The target was the ATP-binding protein of an energy-coupling factor transport system from Hydrogenoanaerobacterium, or possibly one domain of it. Its binding site combined the N-terminal segment, a nearby turn between strands, and a helix face with its neighboring loops. The binder was a nanobody of 119 residues.

Target sequence: MDLLTAVEVTQLCLSYGERDVFSDISFRVNFGDIIGISGKSGCGKSSLLHCLCGIIPRFIPANIKGTVKIMGCDLAQMSLAEISTKIGLVGQNPETQVFMPTVEDEIAFGLENMCIAPVEIEQRIDWALDCVGMNGHRKTKPALLSGGQKQLIALACALSMDASIFLFDEPLAFVDEEGRKKLLPIIKNLAQDGKVVIMVDHMSENLQICNSIIGLENGTAKEHFNDTYTARY

Starting binder: QVQLQESGGGLVQAGGSLRLSCAASGIIGKNPSWAWYRQTPGKQRERIAIIAAKGRIFYVDSVKGRFTISRDDAKNTMYLQMNSLIPEDTAVYYCNLRNFDDYTTTDFWGRGTQVTVSS

The two are predicted to dock like this:
């Protein structure tokens, strides 16, 4: 197992009963990569992300074959706690992701469930909010935040859990241009810090930040480097 | 446009050492990341070492403990110190620089330098 490889997917197949979603999906993602997943609506992009973080099959029943390894560990044998400290998922709709009375409560929720001491929770909240540029909003009610700011809080939650792999499911879908300008540089900064970003989007312009694109077509995957300067054919 | 030039390759006996250099010229972003790749004939190019923009370093298992990646930001140069070389290290070694512009990510590649390890 390579220390450089953060995610390794080998011959992954997914079906819901008799309905096949994809088959024989294989790829690797290294630390420091920003990988885009593209494809037509309904082709299984969100299902793929859910397979990578254990939501499928643990919370959404499905037939899965193949393997997913996260930082060298078989995902199927990892506990939910182990997954939460390695992988963060930022979903499409900010309104369904943040629901606690204040921003600090939202970030504290997962940390309290892991029984982390109150002093350390305070330190992690401060640090996570600083990472996403939201340190002035600690006591703010989430309902007062823009869609882009809610996405930043969802990301702060994952950061506070010590995640190294970040899955974004159309993170700009409900975000205006101002929110886009704030969110994309922070996503870029994750990769610059040696973390992993895997980003699903329908719109090709949203995937320009990615160093390579995995296209899901006809239930299979094909990788394209977002690279125009290779000396090779 | 960024241009990358590798140097330091050559023929060496097993157990020996080489130091590869990669000099970058042109307009380089503020916080690039750097990587070394290698390729043997008939195989895909393999990523072997990365320095992330903020300094975190990763190696593949096959080179960890033997190879050391480093950079000199003042000279826009990356290095690969290769110790305890074995014949399986024989490959063309490529420099990679990844620029992170505002909303895009661009990879630049060198032409490669041959390393040959004889038994």
């Amino acid at each position: 197992m390579d220390l450089l490889t953060a995610v390794e997917v080998t011959q992954l197949c997914l079906s819901y009963g008799e309905r096949d979603v994809f088959s024989d999906i294989s790829f690797r993602v290294n630390f420091g990569d920003i990988i885009g997943i593209s494809g037509k609506s309904g082709c299984g992009k969100s299902s793929l992300l859910h397979c990578l973080c254990g939501i499928i099959p643990r919370f959404i029943p499905a037939n899965i074959k193949g393997t997913v390894k996260i930082m060298g560990c078989d995902l199927a044998q990892m506990s939910l706690a182990e997954i939460s400290t390695k992988i963060g998922l930022v979903g499409q709709n900010p309104e369904t992701q943040v629901f606690m009375p204040t921003v600090e409560d939202e970030i504290a929720f997962g940390l309290e469930n892991m029984c982390i001491a109150p002093v350390e929770i305070e330190q992690r909240i401060d640090w996570a909010l600083d990472c996403v540029g939201m340190n002035g909003h600690r006591k703010t009610k989430p309902a007062l935040l823009s869609g882009g700011q809610k996405q930043l809080i969802a990301l702060a939650c994952a950061l506070s859990m010590d995640a190294s792999i970040f899955l974004f499911d159309e993170p700009l879908a409900f975000v205006d241009e101002e929110g886009r300008k704030k969110l994309l540089p922070i996503i870029k900064n994750l990769a610059q810090d040696g973390k992993v970003v895997i980003m699903v989007d329908h719109m090709s312009e949203n995937l320009q930040i990615c160093n390579s694109i995995i296209g899901l077509e006809n239930g299979t995957a094909k990788e394209h480097f977002n690279d125009t300067y290779t000396a090779r054919y | 446009q960024v241009q990358l030039q590798e140097s330091g390759g050559g023929l060496v006996q097993a157990g020996g050492s080489l130091r590869l250099s990669c000099a970058a010229s042109g307009i380089i972003g503020k916080n690039p990341s750097w990587a070394w790749y290698r390729q043997t004939p008939g195989k895909q190019r393999e990523r072997i070492a990365i320095i992330a923009a903020k300094g975190r370093i990763f190696y593949v298992d096959s080179v960890k403990g033997r190879f050391t990646i480093s950079r000199d930001d003042a000279k826009n140069t990356m290095y690969l110190q290769m110790n305890s070389l074995i014949p399986e290290d024989t490959a063309v070694y490529y420099c990679n620089l990844r620029n992170f512009d505002d909303y895009t990510t661009t990879d630049f590649w060198g032409r490669g330098t041959q390393v040959t390890v004889s038994s």

All structures and binding outcomes described here were computed by a structure prediction model rather than measured. Numbering runs sequentially along each chain and follows no antibody scheme.

At the start, the binder's CDR2 lay against target L4, F31 and the stretch from Q192 to G194. CDR3 reached target D33, the helix face from L184 to Q192, and Q208, I209 and N211. Each step edited the best design so far, called the template, and was compared with it.

In step 1, modeling suggested that the binder lost affinity upon D101H. In CDR3, D101 had only grazed target K188, and the histidine variant could not be placed reliably on the target. A negative charge near that lysine may have been useful, although so faint a contact explained little. The edit was discarded.

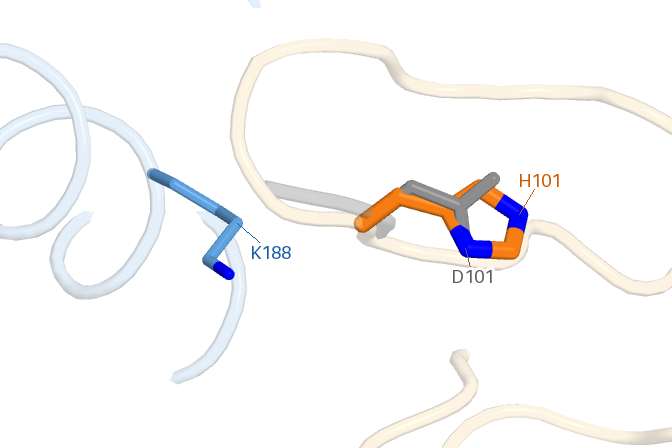
D101H laid onto the template's pose near target K188, with the old side chain gray, the new one orange and the target blue. Only one of the repeated predictions is pictured each time, with dashes for its possible hydrogen bonds; some don't hold up in repeat predictions, and the text doesn't count them.

In step 2, the complex bearing R56Q was predicted to be far looser than the template's. R56 in CDR2 had hydrogen-bonded to the backbone of target D193 while lying near the like charge of target K195. Glutamine removed that repulsion, yet no dependable binding geometry emerged. Arginine's reach or charge was presumably worth more than the repulsion cost, and R56 stayed.

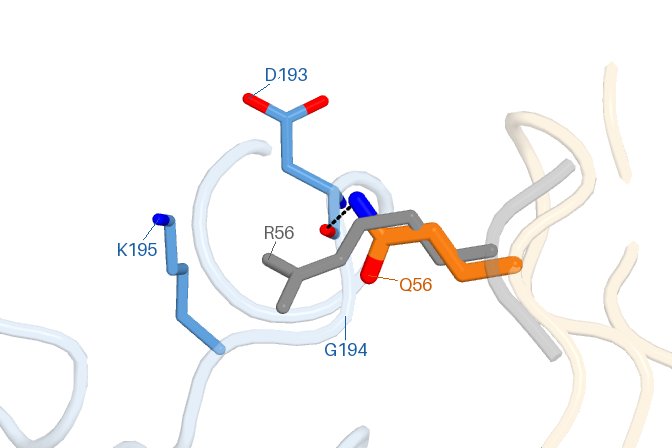
R56Q beside target D193, G194 and K195.

In step 3, predicted binding after Y59G/T104V improved. Y59 in CDR2 had formed a backbone hydrogen bond with target L4, and G59 extended this pairing to target D2. Nearby, binder I57 gained a backbone bond to D2 and packing against target M1, while binder R56 exchanged its proximity to K195 for a salt bridge with D2. In CDR3, T104 had rested against target Q208, whereas V104 only brushed Q208 and I209. Glycine's flexibility may have let CDR2 align with the target's N-terminus, but this step could not separate the edits. Both entered the template.

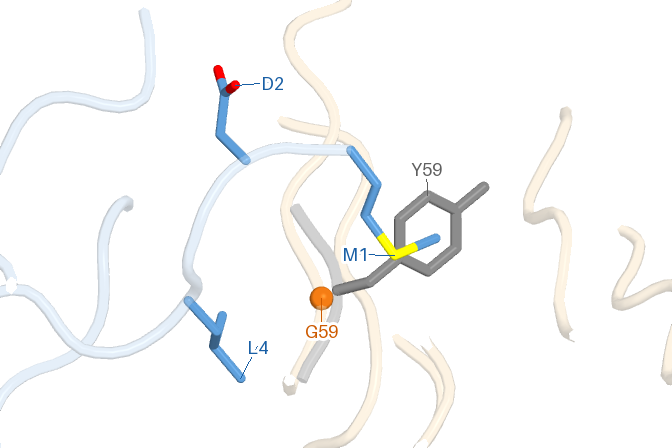
Y59G beside target M1, D2 and L4.

In step 4, the D107E variant's modeled grip was far looser than before. D107 in CDR3 had lain at the fringe of target N211, N226 and D227. Glutamate kept the charge and added just a methylene group, yet it gave no trustworthy complex. These light contacts did not explain so large a loss. The template kept D107.

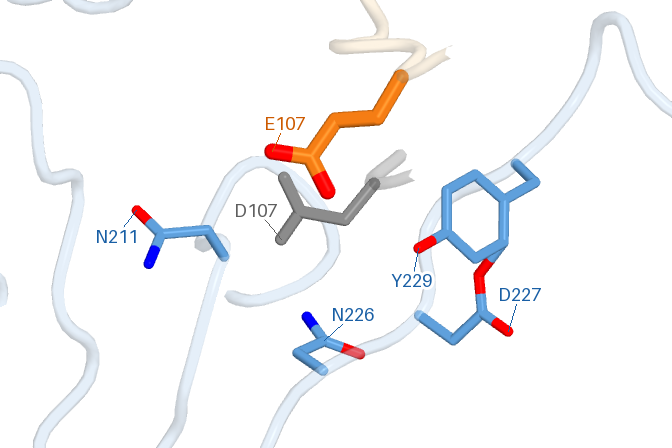
D107E near target N211, N226, D227 and Y229.

Step 5 introduced D101V, and the binder was predicted to bind much less readily. The aspartate had again been marginally in touch with target K188, and the valine variant found no convincing placement. Histidine and valine both removed the negative charge, which suggested an electrostatic or loop-shaping role for D101. The aspartate was retained.

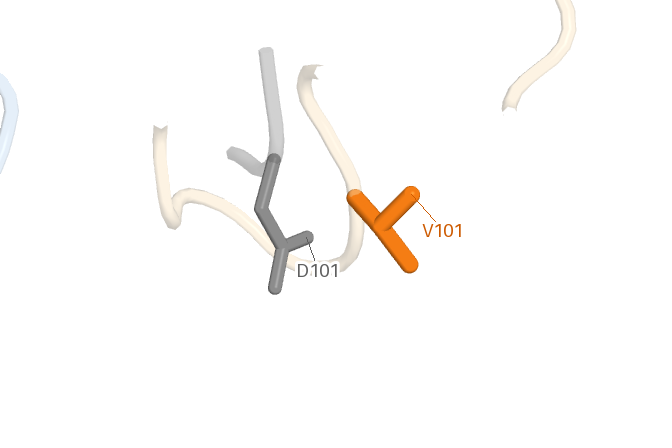
D101V laid onto the template's pose, with no target residue close enough to be drawn.

In step 6, the Y103R variant's predicted engagement faded sharply. Y103 in CDR3 had covered target K181, L184 and P185 and paired with the backbone of target I209. Arginine gave up these contacts for a salt bridge with target E177, close to the positive charge of target R180. Binder R111 gained contact with target Y233, but binder T105 lost its packing against target N211. A salt bridge beside a like charge was apparently a poor trade for a ring lying on the helix, and the edit was dropped.

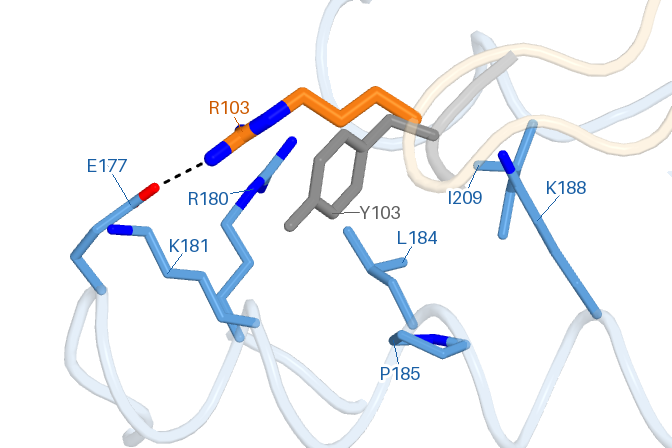
Y103R among target E177, R180, K181, L184, P185 and I209.

In step 7, modeling suggested a large loss of affinity upon F58Q/T105W. F58 in CDR2 had nestled among target D2, L3, L4, F31 and G194. T105 in CDR3 had hydrogen-bonded to the backbones of target Q208 and I209 and leaned on N211. The variant had no reliable bound structure. A polar amide in a largely nonpolar patch, a bulky indole in place of a small hydrogen-bonding side chain, or both could have been responsible. Neither edit was kept.

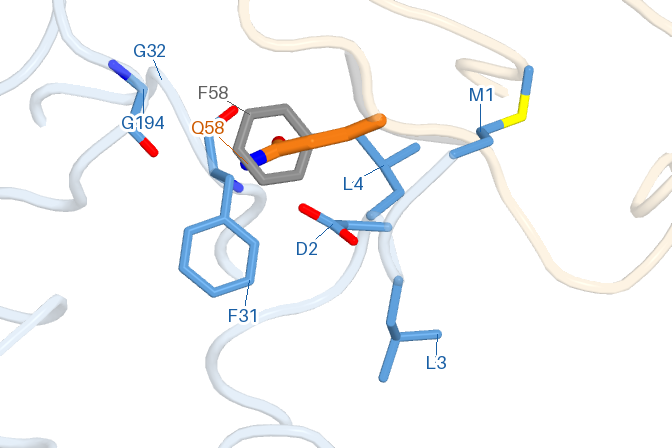
F58Q laid onto the template's pose among target D2, L3, L4, F31 and G194.

In step 8, the complex bearing F100M was predicted to be tighter than the template's. F100 in CDR3 had packed against target I34, K188, A191 and Q192. Methionine kept all but I34, and its backbone gained a hydrogen bond to K188. Binder Y103 left target K181 and added packing against K188 and I209, while binder D102 lost its contact with target P185 and its salt bridge to K188. A flexible hydrophobic side chain may have let the loop settle better, even at the price of an ion pair. M100 joined the template.

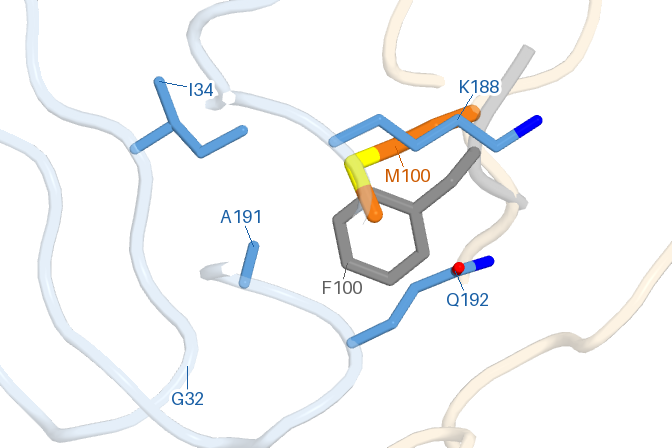
F100M beside target I34, K188, A191 and Q192.

In step 9, computed binding after Y103F deteriorated greatly. Phenylalanine preserved the contact with target L184 and the backbone bond to I209, but traded packing against P185, K188 and I209 for K181. Binder M100 regained target I34 but lost its hydrogen bond to K188, binder D102 recovered its earlier contacts, and binder K54 lost a salt bridge with target D193. The tyrosine hydroxyl had no evident partner on the target, so its role may have been to position the ring. Y103 remained.

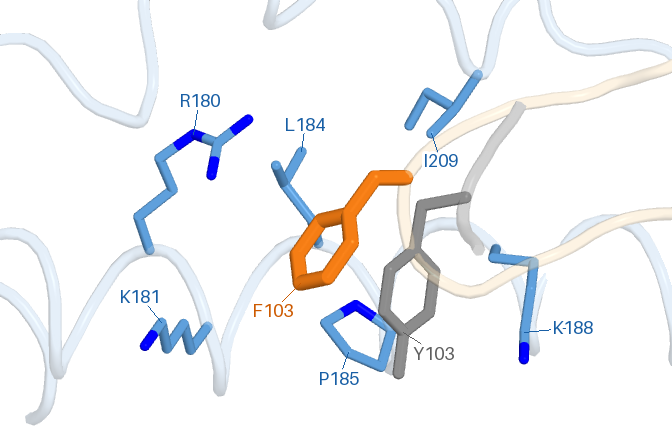
Y103F among target K181, L184, P185, K188 and I209.

In step 10, the G59Y variant's predicted grip was much looser than before. The restored tyrosine paired with the backbone of target L4 but no longer with D2. Binder I57 lost its hold on target M1 and D2, and the salt bridge from binder K54 to target D193 disappeared. Because V104 was unchanged, this reversal isolated position 59 and supported the inference that glycine permitted the longer backbone pairing. The template kept G59.

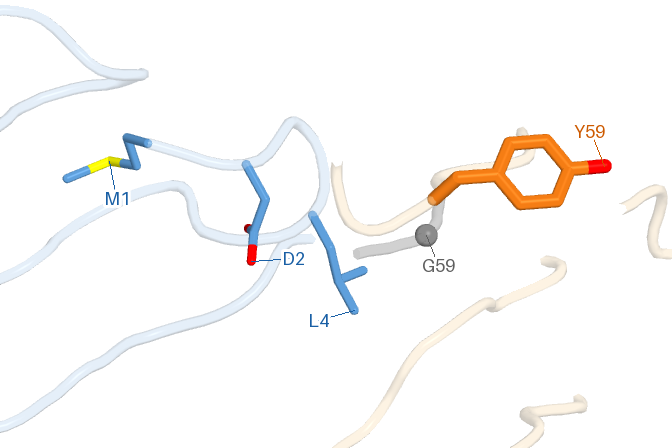
G59Y beside target M1, D2 and L4.

Step 11 introduced D107Q, and the binder was expected to bind far less readily. In this template, D107 had skimmed target T228, Y229 and T230. Glutamine gained a hydrogen bond to the backbone of target N211, and binder M100 and D102 picked up target I34 and P185, respectively. However, M100 lost its bond to target K188, and binder Y103 lost packing against K188 and I209. Both replacements for D107 were longer than aspartate, hinting that the extra length disturbed CDR3 whatever the charge. The edit was set aside.

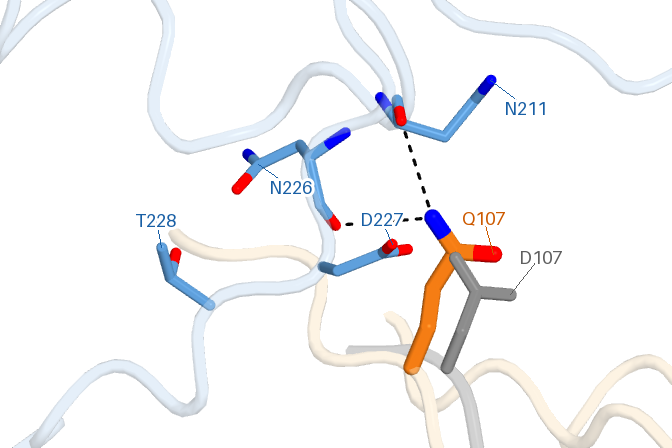
D107Q near target N211, N226, D227 and T228.

In step 12, modeling suggested that affinity fell steeply upon F58K/R98H. F58 had occupied the patch around target L4 and F31, while R98 in CDR3 had formed a salt bridge with target D33 and both packed against and hydrogen-bonded to N211. No credible complex was obtained. Lysine brought charge to a largely nonpolar surface, and histidine was shorter than arginine and probably neutral, so either edit could have done harm. The template was unchanged.

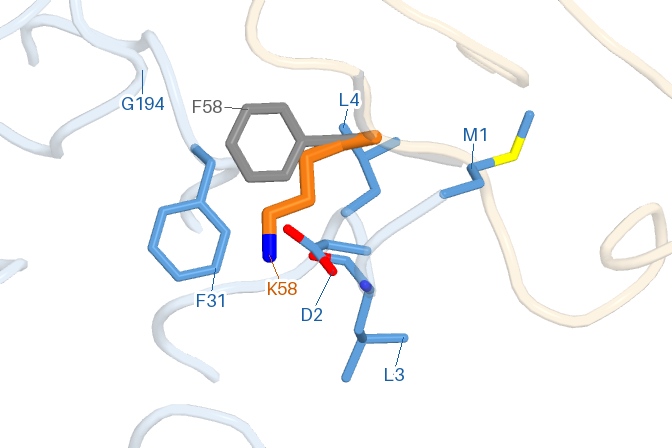
F58K laid onto the template's pose among target D2, L3, L4, F31 and G194.

In step 13, the complex bearing N31Y was computed to be far looser than the template's. Binder N31 in CDR1 had hydrogen-bonded through its backbone to target Q192, and the variant's position on the target was uncertain. Tyrosine could in principle have made the same bond, so the contact alone did not explain the loss, though crowding by the ring was possible. N31 was retained.

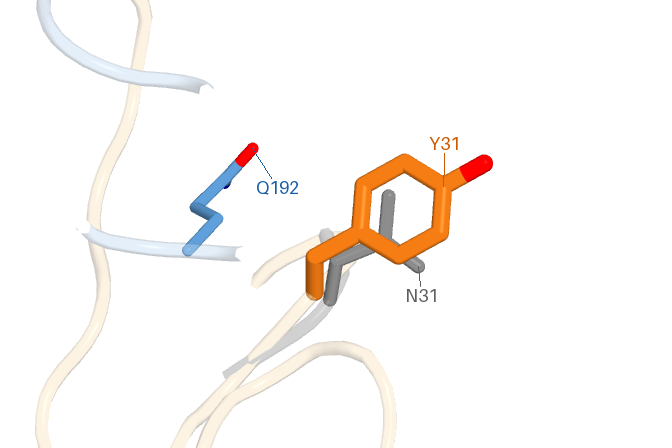
N31Y beside target Q192.

In step 14, modeled binding after I50F improved. I50 in CDR2 had scarcely reached target L4 and F31, whereas phenylalanine lay against target G32. Binder M100 gained target I34 and I209 while releasing Q192, and binder F58 released target L3. The larger ring plausibly filled space over the glycine, which had no side chain to obstruct it. F50 was carried forward.

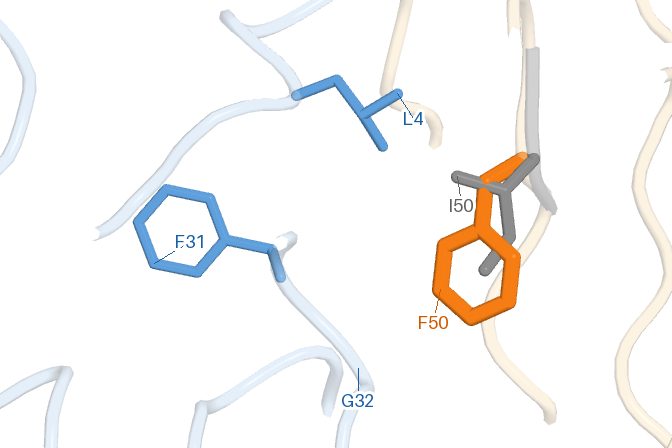
I50F beside target L4, F31 and G32.

In step 15, the F50I/F58L variant's predicted grip was looser than before. Isoleucine gave up target G32 and merely grazed L4. Leucine kept target D2, L4 and F31 but missed G194, and binder K54 lost its salt bridge with target D193. The smaller side chains probably filled the interface less fully, although undoing the previous step might alone have accounted for the loss. Neither edit was adopted.

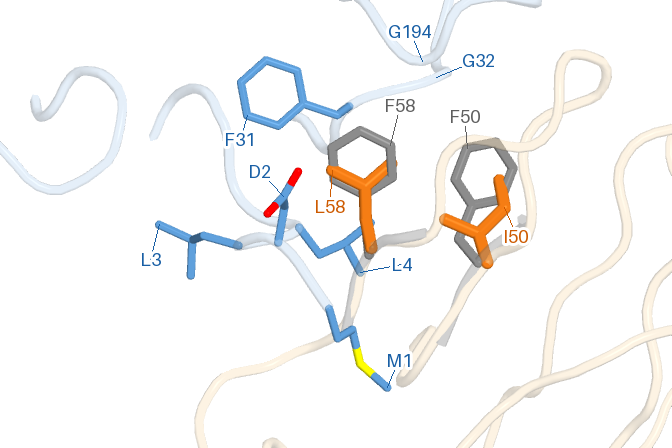
F50I/F58L among target D2, L4, F31, G32 and G194.

The best design overall was the template from step 14, carrying I50F/Y59G/F100M/T104V. It was predicted to bind far better than the starting nanobody, and its interface was modeled with confidence.

Final binder: QVQLQESGGGLVQAGGSLRLSCAASGIIGKNPSWAWYRQTPGKQRERIAFIAAKGRIFGVDSVKGRFTISRDDAKNTMYLQMNSLIPEDTAVYYCNLRNMDDYVTTDFWGRGTQVTVSS

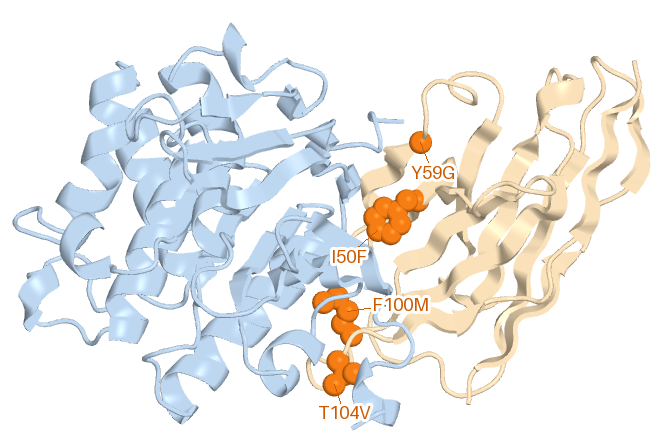
The whole final complex, with the target pale blue, the binder pale orange and the side chains that differ from the start as orange spheres.

Against this target, the predictions favored backbone pairing supported by hydrophobic packing. In the binder's CDR2, this meant glycine at 59, pairing alongside I57 with the target's N-terminus, and phenylalanine at 50 over target G32. Phenylalanine also appeared to suit 58, against target L4, F31 and G194, although it was never replaced alone. In CDR3, the predictions favored flexible methionine at 100 and tyrosine at 103 against the helix, with T105 bonding to the backbone of target Q208 and I209. Binder V104 had no demonstrated benefit of its own.

Positive side chains met the target's acidic ones: binder R47 and R98 with D33, K54 with D193, and R56 with D2. The predictions argued against arginine or even phenylalanine at binder position 103, glutamine at 56, tyrosine at 31 or 59, and replacement of the aspartates at 101 and 107, however lightly these touched the target.